The starting design is a 68-residue minibinder with three helices, set against a bacterial glutathione peroxidase from the Terrabacteria group.

Target sequence: MDLSKIELERIDGTKESMEKYLGNILLIVNTASKCGFTPQYEALEALYKKYHEKGFEILGFPCNQFKEQEPEEESKIAEFCKLNYGVTFPLFSKIDVKGKNMHPLYRFLTEKKEFQGFDEGHPLSGKLHEIISAEEPDYKNSSDIKWNFTKFLINRDGTVIDRFEPTADMDRVEHALEELFPEKEV

Starting binder: QLSPAIIRSIKRFAKILAKESGFTEEEMFELFFFYIIENGIAKGLSDEEFEELSKRFRKFVKELRKKR

Co-folded model of the target and the binder:
Amino acid sequence: MDLSKIELERIDGTKESMEKYLGNILLIVNTASKCGFTPQYEALEALYKKYHEKGFEILGFPCNQFKEQEPEEESKIAEFCKLNYGVTFPLFSKIDVKGKNMHPLYRFLTEKKEFQGFDEGHPLSGKLHEIISAEEPDYKNSSDIKWNFTKFLINRDGTVIDRFEPTADMDRVEHALEELFPEKEV
Amino acid sequence: QLSPAIIRSIKRFAKILAKESGFTEEEMFELFFFYIIENGIAKGLSDEEFEELSKRFRKFVKELRKKR
């Protein structure tokens, strides 16, 4: 699948394609407003502000598939993110990230990087296992998105470099990002 | 949707508890946010309800620390 031809819809209804964002380092994140991991918007915005002008984009995709934690319409989602977390990176219209109606972007991503496991040290990892395994006992054996705030890091050439589950420390995400940006001379 | 004021209060309380727990501020913020959502009072949370949940959450964190 040609990543550049994948169609996108901004949260305000504006039509785009992935071509607009290629050439940047990209972090692709499925999001929700009513999730334990929703506070990660703060760290994501901090990364965006730090690296955006160096050629970094974060693309946020609201998704209601995990415990219906993104039930609101797009205008309310956008308002929430702006008012509570000052989000300035692009947000898109709500999509499915798994199942029959999975958005083509997420088919591309999950075909490239499999589930990385939930970090044992995170206080929510046990709860996620409990919730997910109750409905899908074999969930660890698929590459499907497992929860809100799953992240994919994409290199400038469109190569998918890494996948981070919501329990991954944001310092690990930042470290991976740092390796892709040359240090500026003083 | 939780109000900006409540979210700021969650963050402030999480910062305090992180010092007592061995979890990072970010982890504690996520855990407290999860706790509020799981208790079904995410929308329209009164000051009294928030204070009560905060007390229960502190006890919950102490139990998690024992297991860590």

The binder's second helix supplies most of the interface. Its F29, F33 and I37 cover the target stretch from K34 to P39, while its E27, L31 and F34 lie against a second patch formed by target P123, L124 and K127. Binder E30 bridges the two, hydrogen bonding to target Q40 and H122, and K11 on the first helix forms a salt bridge with target E42.

All structures and binding outcomes here are computed, not measured. Each mutant is built on and compared with the parent, meaning the best design so far, and substitutions always refer to the binder.

Is E25T likely to strengthen binding?

Result: No, it is predicted to weaken it, and the parent stays. E25 sits in the second helix without a lasting target contact, and the mutant cannot be placed reliably, so contacts don't explain the loss. Threonine's branched side chain may suit the helix less well.

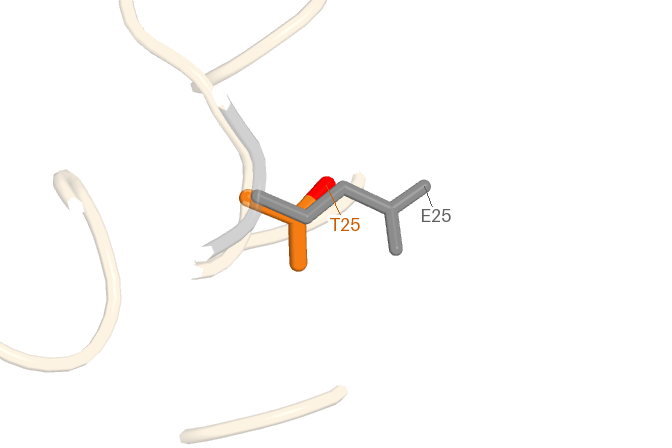
E25T, with no target residue near enough to draw; close-ups show the old side chain in gray, the new one in orange and target residues in blue. Throughout, dashed lines are the polar contacts of just the one model drawn; the discussion ignores those that don't recur across predictions.

Can I make Q1L+I37F without losing binding?

Result: Yes, predicted binding improves, and this becomes the parent. At the binder's N-terminus, Q1 touches only target F80, whereas leucine also reaches S33, K34 and E72. In the second helix, the new phenylalanine meets target K34 and C35, as isoleucine did. Broader nonpolar packing around K34 could explain the gain, though neither substitution is tested alone.

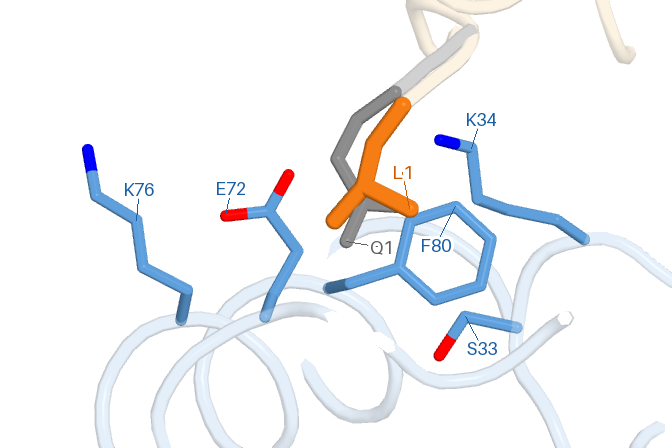
Q1L beside target S33, K34, E72, K76 and F80.

Should E26M be considered a gain-of-binding mutant?

Result: Yes, it gains binding in the model and is carried forward. Glutamate at this second-helix position has no consistent partner, but methionine lies against target P39 and Q40. A flexible, nonpolar side chain probably covers the proline ring more comfortably than a charged one.

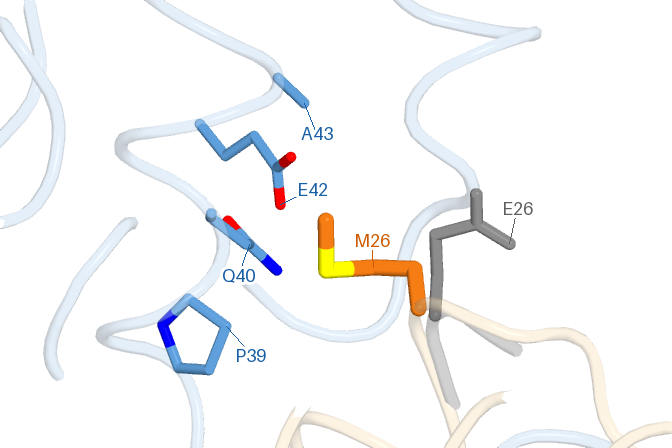
E26M with target P39, Q40, E42 and A43.

How would binding shift if the binder took on E30S?

Result: It is predicted to stay about level, so the parent keeps E30. Glutamate rests against target G36, F37 and P39 and hydrogen bonds to Q40 and H122. Serine trades these for a hydrogen bond to the backbone of G36, which suggests that a small polar residue can satisfy this site another way.

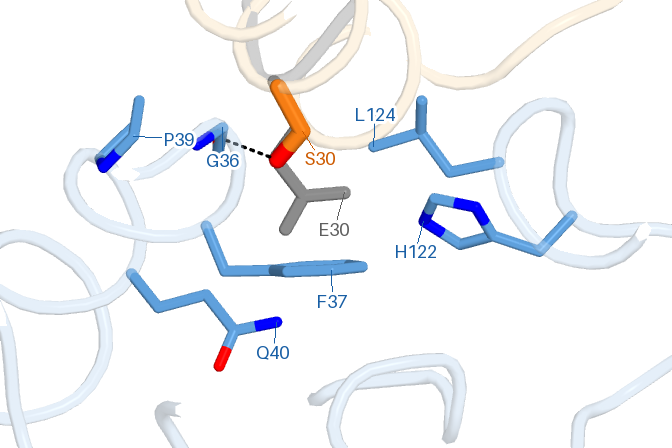
E30S among target G36, F37, P39, Q40 and H122.

Is E30R+E38L likely to strengthen binding?

Result: No, predicted binding falls sharply, and the pair is dropped. Along the second helix, E30 bridges the target patches while E38 only grazes target K127. The mutant has no dependable bound position. A long, positive arginine may fit poorly in glutamate's place, but leucine's share of the loss is unknown.

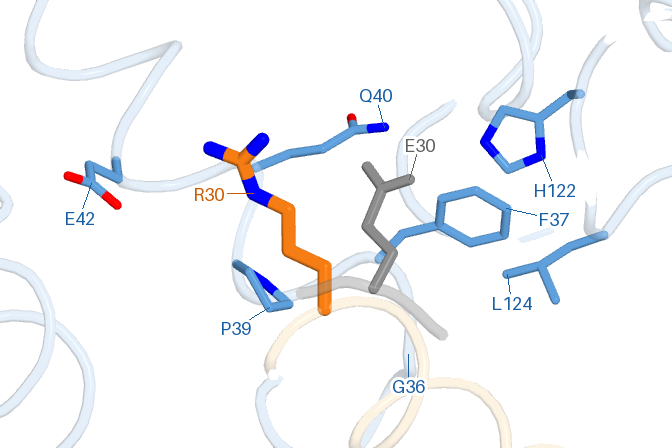
E30R with target G36, F37, Q40, E42 and H122.

Can I make E27K+E30V without losing binding?

Result: No, binding is expected to drop steeply, and the parent stands. Binder E27 normally leans on target H122 and P123, beside the site held by E30. The model finds no convincing placement for the mutant. Valine's side chain cannot hydrogen bond and lysine reverses a charge, so either could contribute.

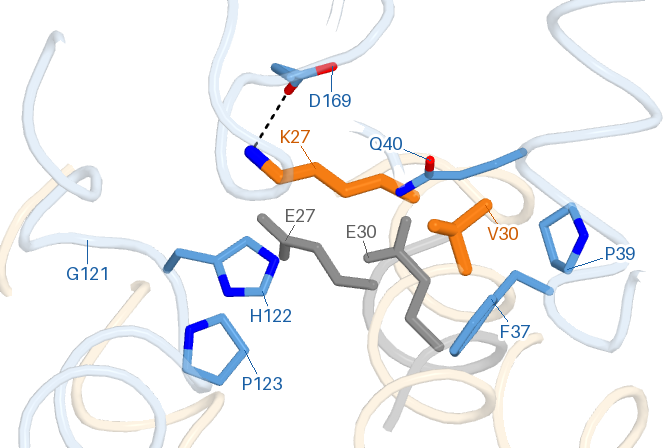
E27K+E30V near target F37, Q40, H122 and P123.

Should L31N be considered a gain-of-binding mutant?

Result: No, it shows a large predicted loss and is set aside. L31 reaches from the second helix onto target P123 and L124, and with asparagine the binding arrangement becomes uncertain. Those nonpolar side chains offer an amide no hydrogen-bond partner, which plausibly makes it costly to bury.

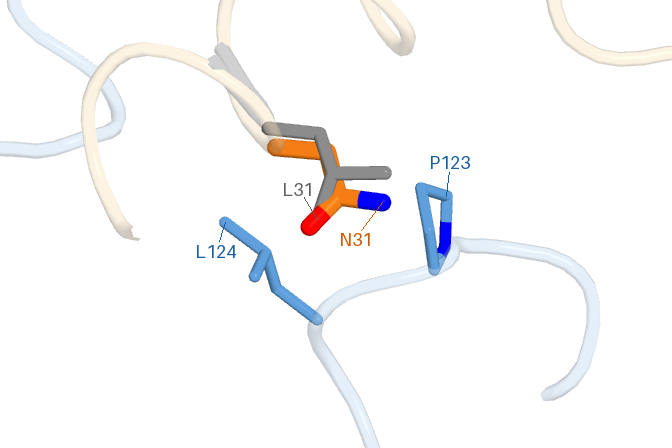
L31N beside target P123 and L124.

How would binding shift with E27L+E30V?

Result: It is predicted to weaken greatly, so both glutamates stay. Their contacts around target H122 give way to a complex too uncertain to interpret. E30V has now fared badly alongside both a charged and a nonpolar residue at position 27, which casts suspicion on valine without isolating it.

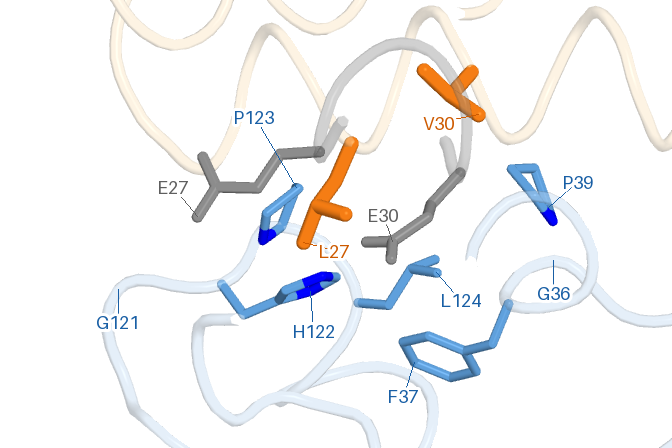
E27L+E30V laid onto the parent's pose, with target G36, F37, H122 and P123.

Is E30H likely to strengthen binding?

Result: No, modelled binding is much weaker, and the parent is unchanged. Histidine still touches target G36, F37, P39 and Q40 and hydrogen bonds to H122, but the hydrogen bond to Q40 is gone. Serine loses that bond without penalty, so the likelier problem is fitting a bulky, rigid ring here.

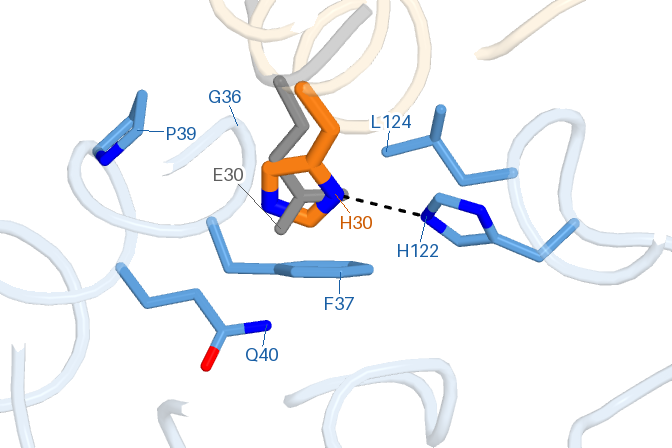
E30H among target G36, F37, P39, Q40 and H122.

Can I make F29E without losing binding?

Result: Yes, binding is expected to improve, and E29 joins the parent. This second-helix position keeps its contact with target P39, but now puts a negative charge near target E42. That would ordinarily be unfavorable, so the contacts don't account for the gain.

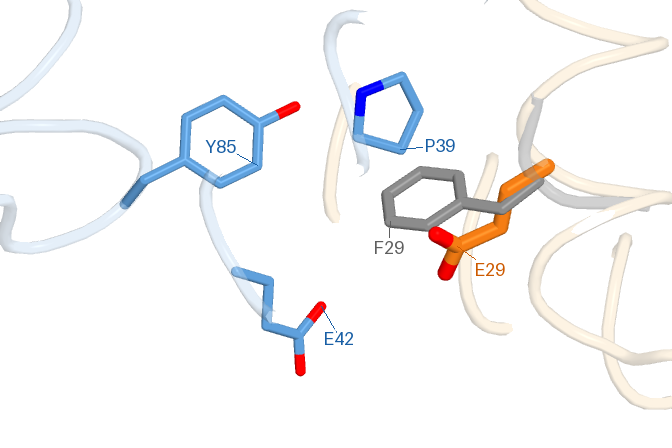
F29E with target P39, E42 and Y85.

Should M26Q+E30Q be considered a gain-of-binding mutant?

Result: No, the prediction is neutral, and neither substitution is kept. Position 26 leaves target P39 and only brushes D169 and M170. Binder Q30 still sits against target G36 and F37 and hydrogen bonds to H122, though no longer to Q40. As with serine, it appears that position 30 can do without a negative charge.

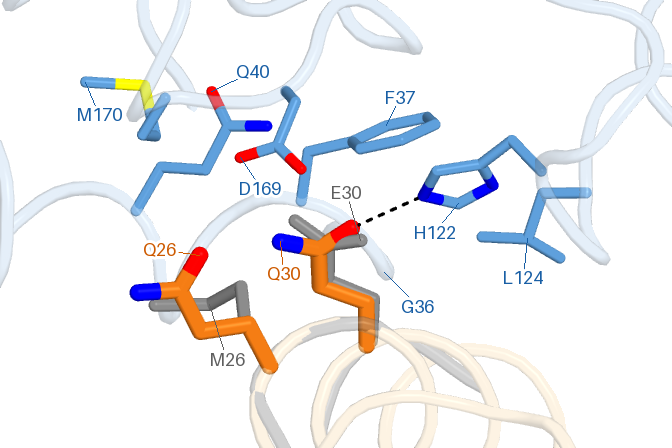
M26Q+E30Q with target G36, F37, Q40, H122, D169 and M170.

How would binding shift if the binder took on F23Y+E27Q?

Result: Computed binding hardly moves, and the parent stays. Loop residue 23 touches target P123 with either aromatic ring, and residue 27 meets target H122 and P123 as either acid or amide. Both substitutions roughly preserve shape, which may be what these contacts depend on.

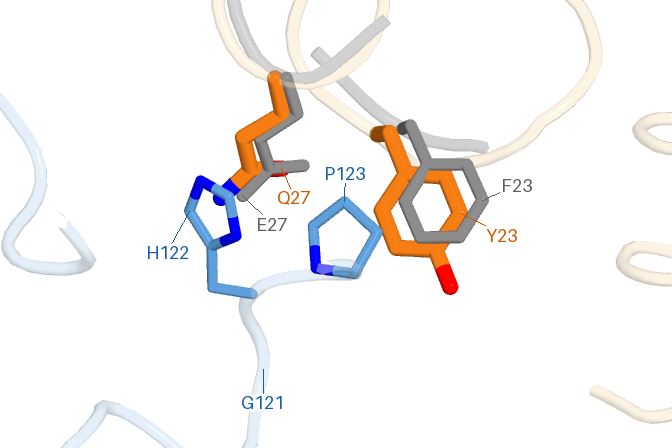
F23Y+E27Q beside target G121, H122 and P123.

Is K43D+R65M likely to strengthen binding?

Result: Yes, the model favors it, and it becomes the parent. Binder K43, in the loop after the second helix, has no regular target partner. Aspartate forms a salt bridge with target K34, although it also approaches the negative E72. Position 65 in the third helix makes no lasting contact either way. The new charge pairing may help, but the two substitutions' effects cannot be separated.

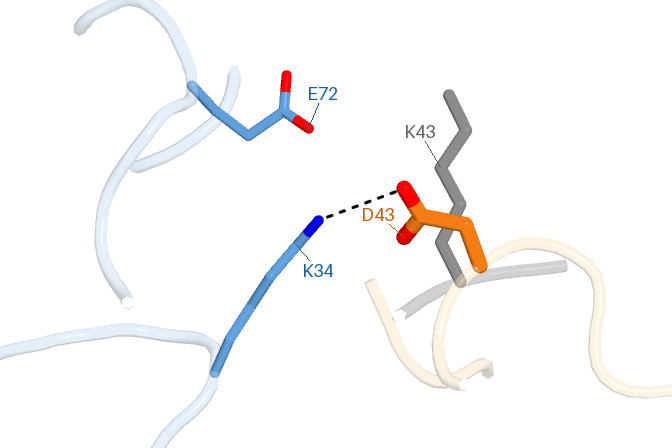
K43D with target K34 and E72.

Can I make L31P without losing binding?

Result: No, predicted binding drops heavily, so leucine stays. Proline still touches target P123 and L124, but contacts shift elsewhere. Binder F33 loses target T38, binder E38 forms a salt bridge with target K127, and binder A42 and L64 reach target K34 and P123, respectively. Proline lacks the backbone hydrogen-bond donor a helix needs, so it probably distorts the main binding helix.

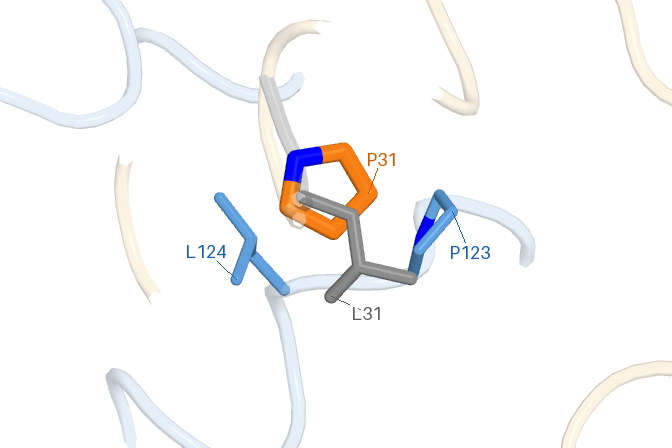
L31P beside target P123 and L124.

Should I6T+L17E be considered a gain-of-binding mutant?

Result: Yes, it gains predicted binding, and both substitutions carry forward. Neither first-helix position holds a target contact before or after. Elsewhere, binder M26, F60 and L64 pick up target Q40, K127 and P123, respectively, while binder D43 loses both its salt bridge to target K34 and its closeness to E72. The helices may settle differently, but no direct contact explains the gain.

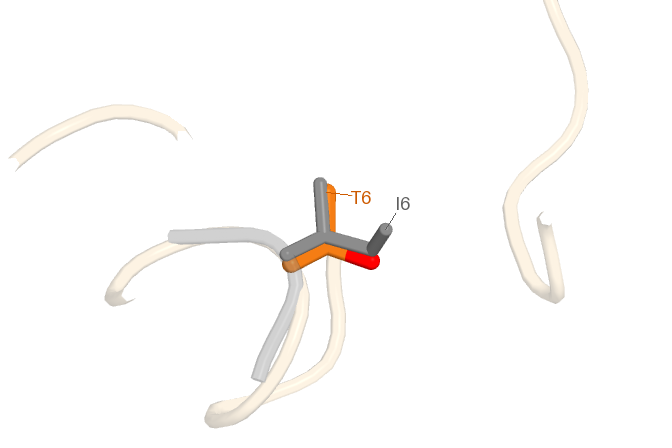
I6T, with no target residue near enough to draw.

How would binding shift with L31V?

Result: It is expected to hold steady, and the parent keeps leucine. Valine preserves the contacts with target P123 and L124. Read alongside asparagine and proline, this suggests that the site needs a nonpolar residue that leaves the helix intact, with some freedom in size.

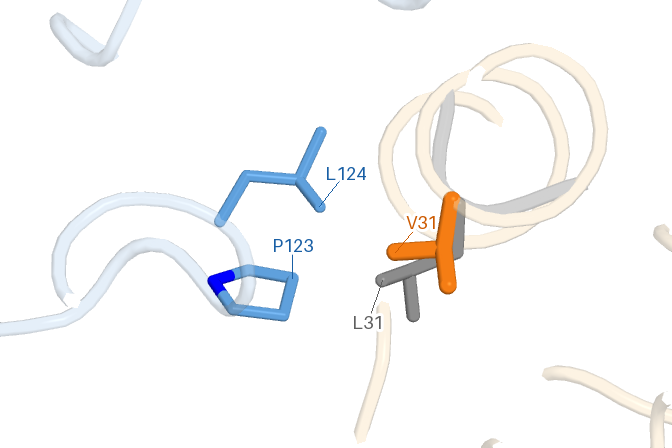
L31V beside target P123 and L124.

Is E29M likely to strengthen binding?

Result: No, it is predicted to be neutral, and E29 stays. Methionine keeps the contact with target P39 and removes the like-charge pairing with E42, to no evident benefit. The earlier gain from F29E may therefore owe more to removing the aromatic ring than to adding a charge.

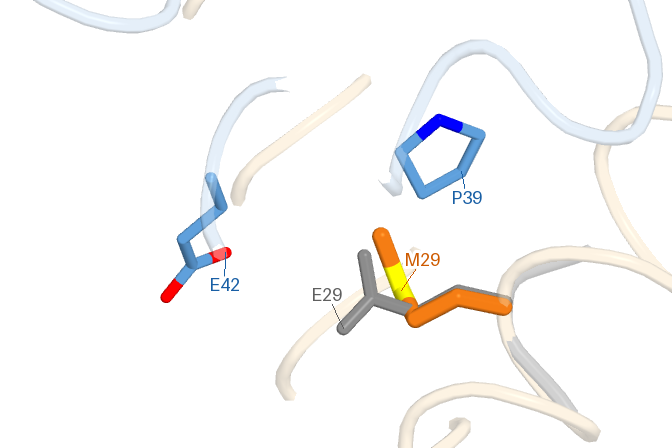
E29M with target P39 and E42.

The best design overall is Q1L+I6T+L17E+E26M+F29E+I37F+K43D+R65M. Its predicted binding is far better than the starting design's, and its interface is modelled with confidence.

Final binder: LLSPATIRSIKRFAKIEAKESGFTEMEMEELFFFYIFENGIADGLSDEEFEELSKRFRKFVKELMKKR

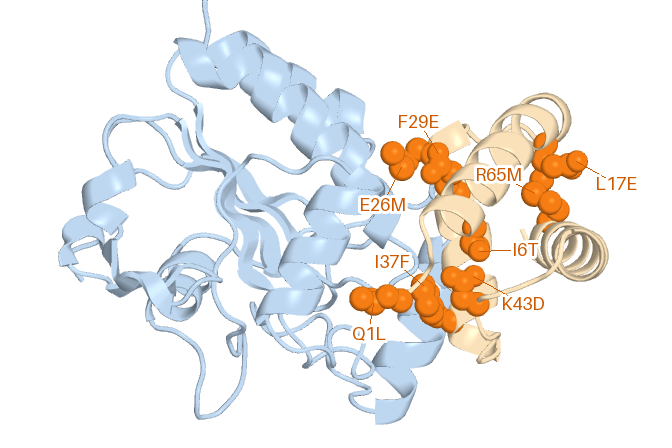
The final complex, with the target in pale blue, the binder in pale orange and side chains that differ from the start as orange spheres.

So what does this target want from a binder? The predictions favor a helix spanning both of its patches. On one side, binder F33 and F37 cover the target's K34 to P39 stretch, with methionine at 26 and a flexible side chain at 29, glutamate or methionine, against P39. On the other, binder F23, E27, L31 and F34 cover target P123, L124, K127 and I131, with leucine or valine suiting position 31. Between the patches, position 30 favors a small or flexible hydrogen-bonding residue such as glutamate, glutamine or serine.

Around that core, the favored design sets L1 against target K34 and F80, pairs K11 with target E42, and rests F60 and L64 on target K127 and P123, though none of these is tested alone. Positions away from the interface also matter, as E25T and I6T+L17E show in opposite directions. The predictions argue most strongly against asparagine or proline at 31 and histidine at 30, with arginine and valine at 30 also suspect on the evidence of paired substitutions.